A protein surface that mixes strand, helix and loop poses several chemical problems at once. A binder must supply hydrogen-bond partners for the backbone groups it buries, cover nonpolar carbon, and accommodate the charges in between. Here that surface belongs to a RidA family protein from Acidobacteriota, and the binder is a nanobody.

Target: MTLRRITCLLLVLTFSIAANAGDRKFIVKPRSGDRKALPFSEAVLVGNTLYIAGHIGLDAKTDLPPASAEDEARLVMDGIKQTVESAGMSMDDVVSMQIFCTDLKLYDTFNAVYKIYFHGDFPARAFIGTDKLLRNGHYEVLGVAVKRSQ

Starting nanobody: EVQLVESGGGLVQPGGSLRLSCAASGRTFSAYSMAWFRQAPGQEREFVAGINLKYGFLLYADSVRGRFTNSRDNSKNTLYLQMNSLRAEDTAVYYCAAARDRYIRAGDYNEETGYWGQGTLVTVSS

Here is the predicted structure of the unmutated complex.
């Protein structure tokens, strides 16, 4: 009874570990200097599915959001694009997006920028109002991409 | 023509460290990504770690995450792999690869799209 159940559990665990061992890749944005790594990956690739961390739009010179909400949206979407391309995919492989926004009046401003990044069908999406984002940003965006066979 | 030359392999005890180097040469060398692959006897070549040269993003296989670190020296066209906390299952021939015209693909560096070095042997033995 007990020994046979333990053996079955061990075999299942071993098989599951072996089945997943080679499939995950962790995408990490480089940090200048001797800074410690952040407690998240830029993305995690599991087989053909890319889980994209939340991106905010910061000006590279100031490390703060730019004055223009339009420019901030471009920085956010450029960050997503760089991450997706670093995984060997394109923006047309994105299937799901979540947009957190501190001011829903920016919906049309964001959409005007967002549309430029897709050449085919748009991904599934939520556009959600929130109180505050880090660095006083207006947008934070995350998503999922899936690489197609061809 | 592009040449990739690996060095730094050797014999090391479990828990030890090694640093591999991949020197890229060629006046017209242009690559979008570089990566380390490894092949143990009787196994297929597997992805270890990579770097996207356009954006600088680093990729790590699950089996080496937290133990291995990629870095590069742009002034010397050299990719480094710092390998810490080595285990017996890390024993393999390690190959440097460069993809000429593509982003880092999800674990699929192959001979169709890139350049390969000749490999350097790493043996982790107690």
């Amino acid at each position: 009874m007990t020994l046979r159940r333990i053996t079955c559990l061990l075999l299942v665990l071993t098989f599951s570990i072996a089945a997943n061992a080679g499939d995950r890749k962790f995408i990490v944005k480089p940090r200048s200097g001797d800074r410690k790594a952040l407690p998240f990956s830029e993305a995690v690739l599991v087989g053909n599915t890319l889980y994209i961390a939340g991106h905010i739009g910061l000006d590279a010179k100031t490390d703060l959001p730019p004055a223009s909400a339009e420019d901030e949206a471009r920085l956010v979407m450029d960050g997503i694009k760089q991450t997706v391309e670093s995984a060997g995919m394109s923006m047309d492989d994105v299937v799901s997006m979540q947009i957190f926004c501190t001011d829903l009046k920016l919906y049309d401003t964001f959409n005007a920028v967002y549309k430029i990044y897709f050449h085919g069908d748009f991904p599934a999406r939520a556009f959600i109002g929130t109180d505050k984002l880090l660095r006083n940003g207006h947008y934070e965006v995350l998503g999922v991409a899936v690489k197609r066979s061809q | 023509e592009v040449q990739l030359v690996e060095s730094g392999g050797g014999l090391v005890q479990p828990g030890g460290s090694l640093r591999l180097s991949c020197a890229a040469s060629g006046r017209t060398f242009s690559a979008y990504s570089m990566a380390w692959f490894r092949q143990a006897p009787g196994q297929e070549r597997e992805f270890v770690a990579g770097i996207n040269l356009k954006y600088g993003f680093l990729l790590y296989a699950d089996s080496v995450r937290g133990r291995f670190t990629n870095s590069r020296d742009n002034s010397k066209n050299t990719l480094y792999l710092q390998m810490n906390s080595l285990r017996a299952e890390d024993t393999a021939v390690y190959y440097c690869a460069a993809a000429r015209d593509r982003y880092i693909r999800a674990g699929d560096y192959n001979e169709e799209t890139g350049y390969w070095g000749q490999g350097t042997l790493v043996t982790v033995s107690s």

All structures and outcomes here are computed, from predicted complexes judged at their interface, and none is measured. Residues are numbered sequentially along each chain, not by an antibody scheme. Each trial mutates the reference, the best nanobody so far, and is compared with it.

Trial 1 is L59E+A106G+G107A. In CDR2, Leu59 rests against target Ile27; in CDR3, Ala106 meets target Leu45 and Gly107 grazes target Lys25. The variant ranks far lower, and no reliable complex is predicted. A carboxylate beside isoleucine is a plausible cost, though the CDR3 changes may contribute.

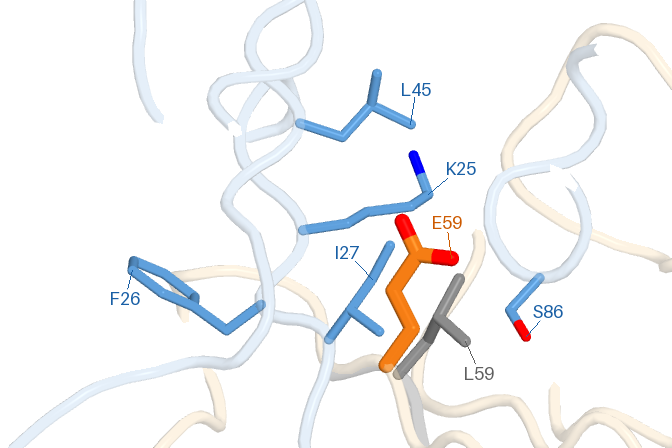
L59E laid onto the earlier pose near target Lys25, Phe26 and Ile27, with the old side chain gray, the new one orange and target residues blue. Only one of the repeated predictions is pictured each time, with dashes for its possible hydrogen bonds; a bond that most other predictions lack is treated as absent in the text.

In trial 2, G56S+L59V, the same leucine changes along with CDR2 Gly56, which skims target Pro30. This design ranks lower. Ser56 still skims Pro30, and Val59 contacts both target Lys25 and Ile27, so lost contacts do not explain the drop.

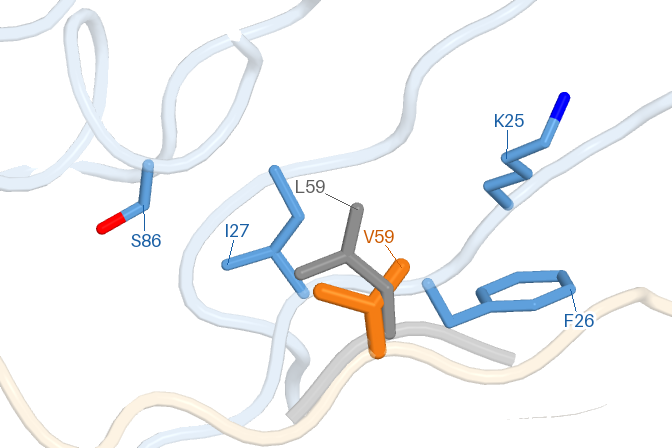
L59V beside target Lys25, Phe26 and Ile27.

Trial 3, A31L+R105M, replaces CDR1 Ala31, which has no consistent target contact, and CDR3 Arg105, which brushes target Ala87, Gly88 and Lys147. It ranks higher and becomes the reference. Leu31 stays out of contact, and Met105 only brushes Ala87. Removing a positive charge near a lysine may help, but neither mutation is tested alone.

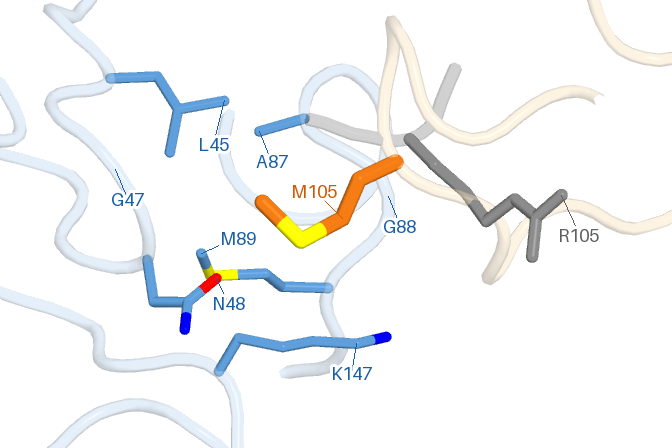
R105M among target Leu45, Ala87, Gly88 and Lys147.

Trial 4 is F57I+A106D. CDR2 Phe57 lies among target Ile27, Lys29, Pro30, Glu42, Gln82, Thr83 and Ser86, while Ala106 now lightly touches target Lys25 and Ala87. The pair ranks far lower, without a dependable binding mode. Isoleucine probably cannot fill the ring's space, and the aspartate may be costly to bury.

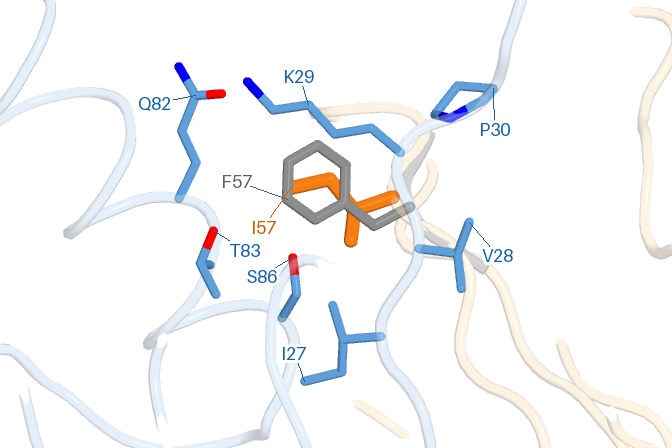
F57I amid target Ile27, Pro30, Gln82 and Ser86.

Trial 5, G56A+G107L, gives side chains to the glycines that graze target Pro30 and Lys25. It ranks far lower, and its placement is uncertain. Glycine allows tight turns and close approaches, which either loop may need.

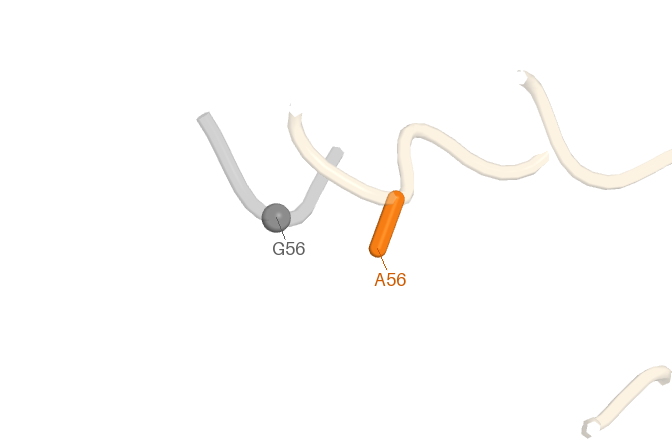
G56A, with no target residue near enough to draw.

In trial 6, Y55F+L59V, the mutated residues are Leu59, on target Ile27, and CDR2 Tyr55, which lies against target Gln82 and Glu85 and hydrogen-bonds to the latter. The result ranks lower. Phe55 keeps only Gln82, while Val59 again touches Lys25 and Ile27. Binder Asn52 also loses target Ser86, and binder Phe57 loses target Glu42. The missing hydroxyl may matter, although the valine also accompanied the drop in trial 2.

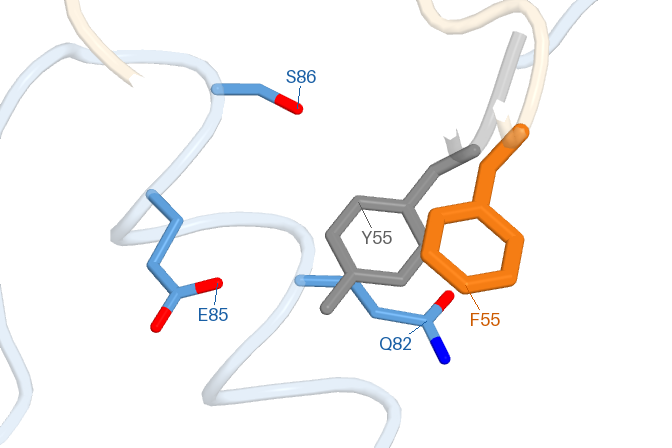
Y55F beside target Gln82, Glu85 and Ser86.

Trial 7 alters CDR3 with R102P+Y103G+A106M. Arg102 forms a salt bridge with target Glu85, Tyr103 rests on target Met89 and bonds through its backbone to target Lys147, and Ala106 grazes target Lys25 and Ala87. The variant ranks higher, and all three mutations carry forward. Gly103 keeps the backbone bond, while Pro102 lightly touches target Glu85, Gly88 and Met89, and Met106 brushes target Lys25, Ser86 and Ala87. With the salt bridge and ring contact gone, a more suitable loop shape is one possible explanation.

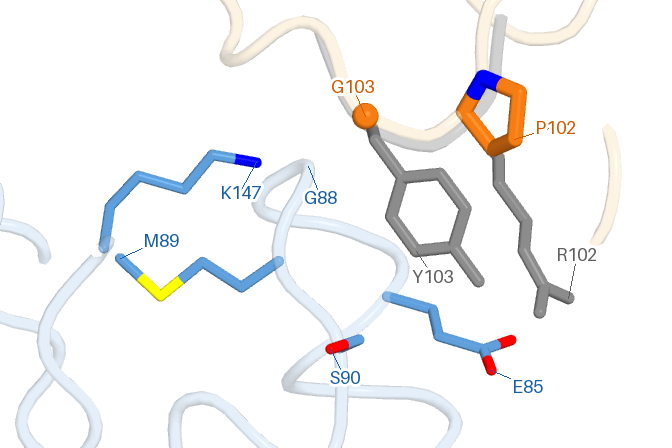
Y103G and R102P near target Glu85, Gly88, Met89 and Lys147.

Trial 8, N52L+G56N, changes CDR2 Asn52, against target Ser86, and Gly56, near target Pro30. It ranks far lower. Both contacts persist, and new hydrogen bonds join binder Tyr32 to the target Ser86 backbone and binder Arg65 to target Ser41. Binder Met105 loses a contact it had made with target Gly88. These shifts hardly explain so large a fall; strain in CDR2 might.

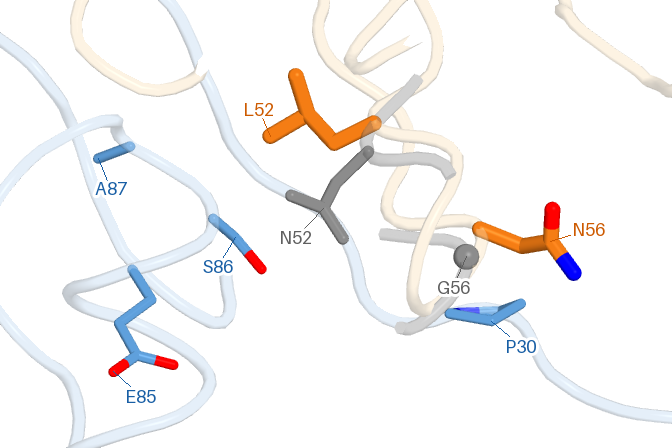
N52L and G56N near target Pro30, Glu85 and Ser86.

Trial 9 is L58V+P102W. CDR2 Leu58 pairs backbone to backbone with target Val28, and Pro102 skims target Glu85, Gly88 and Met89. The design ranks far lower. Val58 keeps the pairing, Trp102 settles on Gly88, and binder Arg65 and Met106 gain target Ser41 and Leu45, respectively. However, binder Tyr32 loses its bond to the target Glu85 backbone, Gly103 its bond to target Lys147, and Met105 its contact with Leu45. The bulky indole may displace CDR3.

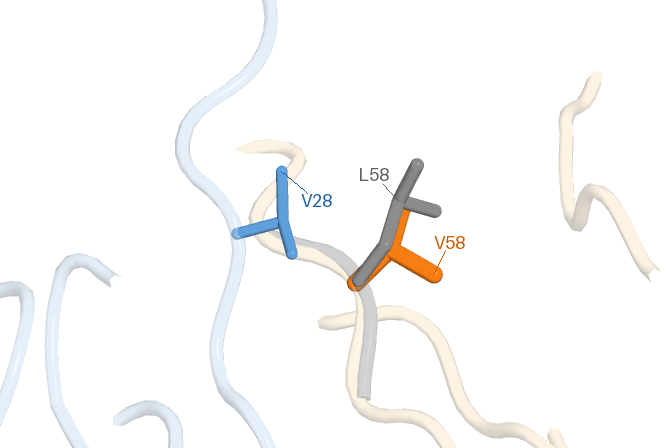
L58V beside target Val28.

Trial 10, Y32F+L59P, replaces CDR1 Tyr32, bonded to the target Glu85 backbone, and Leu59, on target Ile27. It ranks far lower and yields no trustworthy pose. Phenylalanine lacks the hydroxyl, and proline probably distorts the segment where binder Leu58 and Tyr60 pair with the target strand.

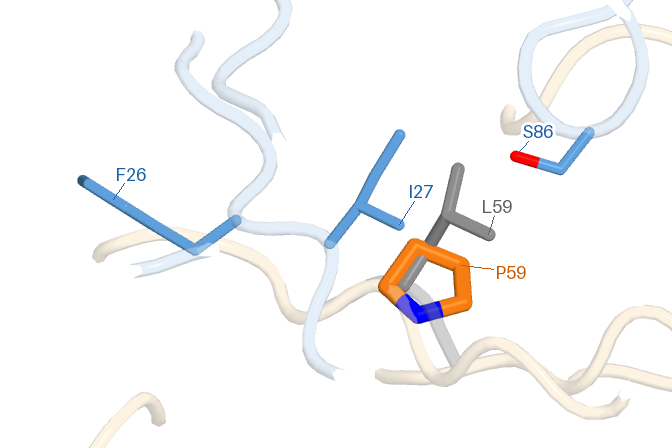
L59P near target Phe26, Ile27 and Ser86.

Trial 11 is Y55Q+G56D+F57N. Tyr55 bonds to target Glu85, Gly56 skims target Pro30, and Phe57 bridges the target's strand and helix. This variant ranks far lower, with no convincing complex. Smaller polar groups likely cannot replace the surface that the rings cover.

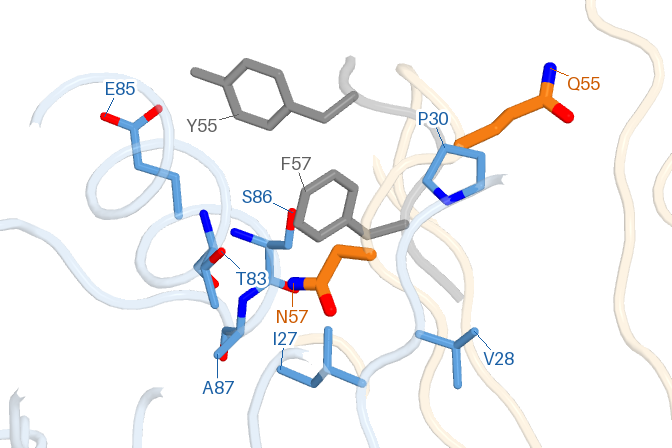
F57N and Y55Q laid onto the earlier pose near target Ile27, Pro30, Glu85 and Ser86.

In trial 12, F57I+P102L, the ring between target Ile27 and Ser86 changes along with the proline near target Gly88. The pair ranks far lower, and docking is again uncertain. Sharing this outcome with trial 4 casts suspicion on Ile57 without isolating it.

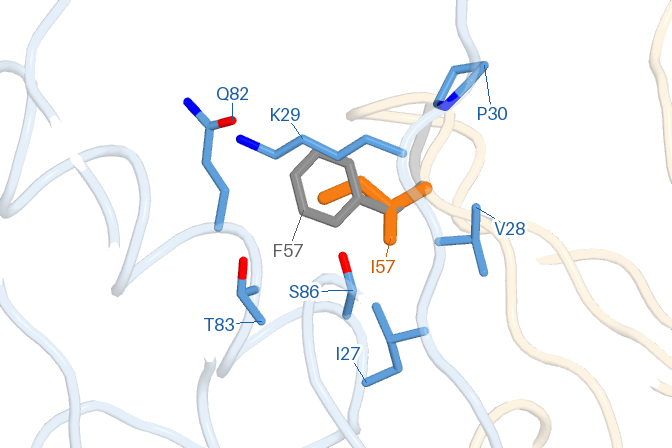
F57I among target Ile27, Lys29, Thr83 and Ser86.

Trial 13, Y55F+F57K+L58S, alters Tyr55 at target Glu85, Phe57 between strand and helix, and Leu58 at target Val28. It ranks far lower, leaving the pose unresolved. Lysine might reach target Glu42, but it would put a charge near target Lys29 and remove the flat ring.

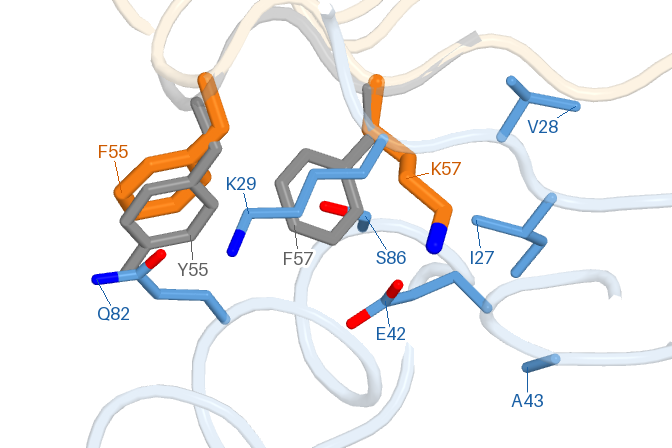
F57K and Y55F laid onto the earlier pose near target Ile27, Lys29, Glu42 and Gln82.

Trial 14, G56S+G107P, replaces the glycines near target Pro30 and Lys25. The design ranks far lower. Ser56 still grazes Pro30, but Pro107 has no lasting contact. Binder Tyr60 loses its side-chain contact with target Val28, Gly103 its bond to target Lys147, and Met105 its hold on target Leu45. Losses this scattered suggest that altered loops shift the binder.

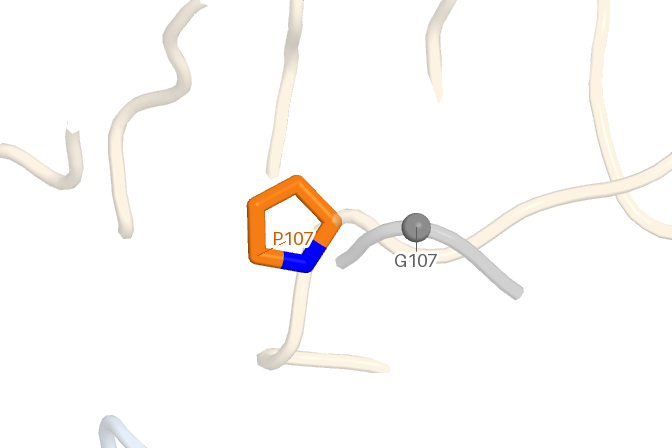
G107P, with the old binder laid onto the new pose and no target residue near enough to draw.

Trial 15 is L58I+L59H, at the leucines that bond to target Val28 and cover target Ile27. It ranks far lower, and no firm pose emerges. Polar histidine may suit Ile27 poorly, and isoleucine's branching may disturb the neighboring backbone.

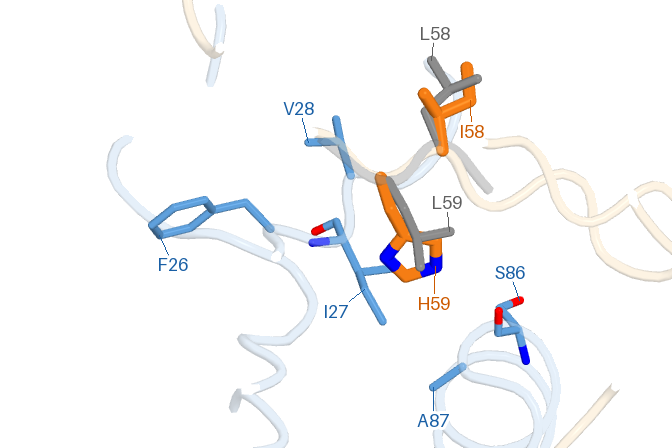
L59H and L58I laid onto the earlier pose near target Phe26, Ile27 and Val28.

Trial 16, L58F+P102I+G103A, changes Leu58 at target Val28, Pro102 near target Gly88, and Gly103, bonded to target Lys147. The combination ranks far lower. Phe58 keeps its backbone bond and adds target Pro30, and Ile102 rests on Gly88, but Ala103 merely brushes Lys147. Binder Tyr32 loses its bond to target Glu85, and Met105 leaves target Leu45 and Gly88. As in trial 9, a disturbed CDR3 may outweigh the added packing.

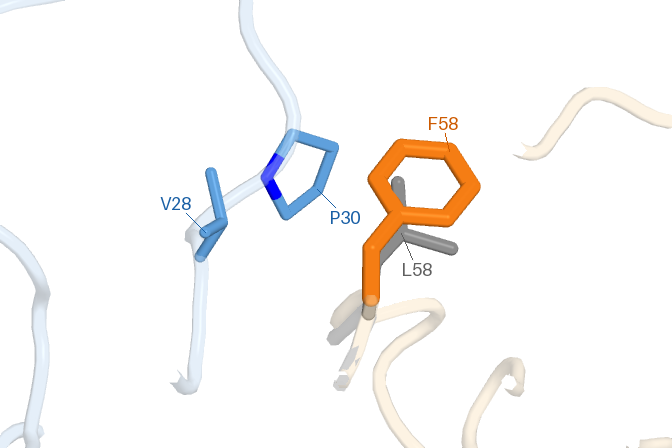
L58F beside target Val28 and Pro30.

Trial 17 is F57Y+R100K. Phe57 spans the target from Ile27 to Ser86, whereas CDR3 Arg100 makes no regular contact. The variant ranks higher and becomes the reference. Tyr57 retains the ring's contacts and adds a hydrogen bond to target Gln82, while Lys100 stays out of contact. Binder Met106 gains a backbone bond with target Ala87, although Tyr32 loses its bond to target Glu85 and Met105 its contact with target Gly88. The added hydroxyl is a likely, though unisolated, contributor.

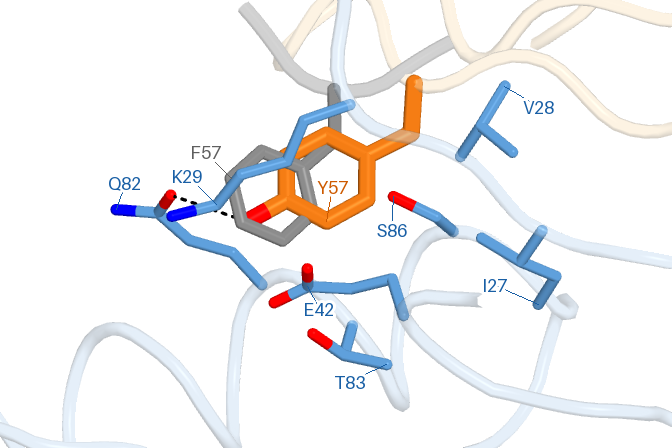
F57Y among target Ile27, Glu42, Gln82 and Ser86.

Trial 18, F29S+I104V, replaces CDR1 Phe29, which has no steady partner on the target, and CDR3 Ile104, which now only grazes target Gly88. It ranks about level, and the reference stays. Ser29 and Val104 behave like their predecessors, suggesting that these side chains contribute little.

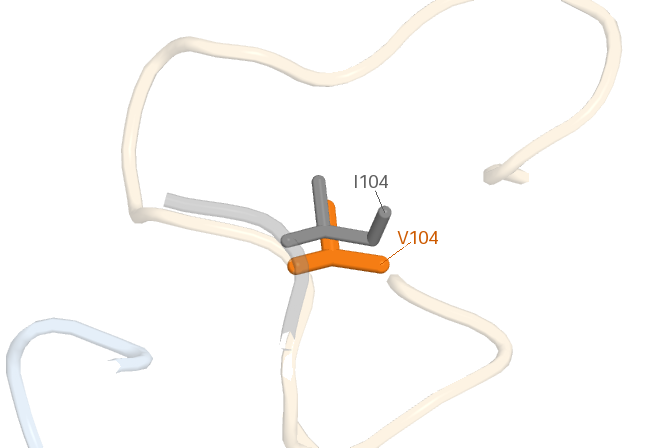
I104V, with no target residue near enough to draw.

The best design is therefore that of trial 17, carrying A31L+F57Y+R100K+R102P+Y103G+R105M+A106M. It ranks far higher than the start, and its interface is predicted with confidence.

Final nanobody: EVQLVESGGGLVQPGGSLRLSCAASGRTFSLYSMAWFRQAPGQEREFVAGINLKYGYLLYADSVRGRFTNSRDNSKNTLYLQMNSLRAEDTAVYYCAAAKDPGIMMGDYNEETGYWGQGTLVTVSS

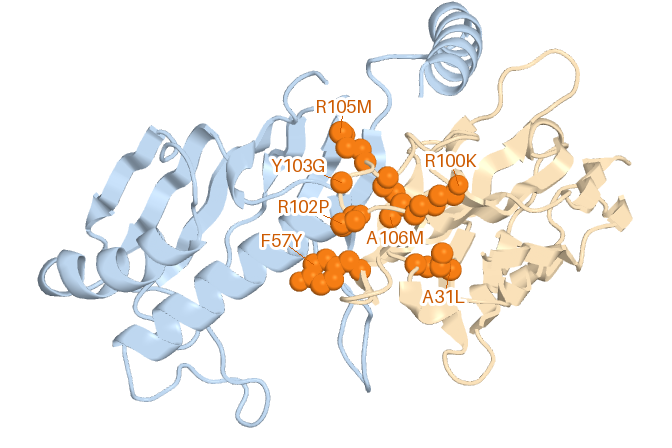
The final complex, with the target pale blue, the binder pale orange and the side chains that differ from the start as orange spheres.

The predictions favor a binder that pairs with the target's strand, using the backbones of Leu58, Tyr60 and Asp62 against target Val28, Phe26 and Arg24. Side chains reinforce this pairing: binder Asp62 forms a salt bridge with Arg24, Leu59 covers target Ile27, Phe47 meets target Lys25, and Arg65 rests on Phe26 and bonds to target Ser41. Between strand and helix, the models favor an aromatic ring at binder position 57, with tyrosine also bonding to target Gln82. Along the helix, binder Tyr55 bonds to target Glu85 and Asn52 meets target Ser86.

In CDR3, the favored arrangement has Pro102 and Gly103, with backbone bonds from Gly103 to target Lys147 and from Met106 to target Ala87. Uncharged Met105 nestles among target Leu45, Asn48, Met89 and Lys147. The predictions argue against losing the ring at binder position 57, replacing Leu58 or Leu59, adding side chains at Gly56 or Gly107, and exchanging Pro102 for a bulky nonpolar residue. Each of these cautions rests on mutations made in combination.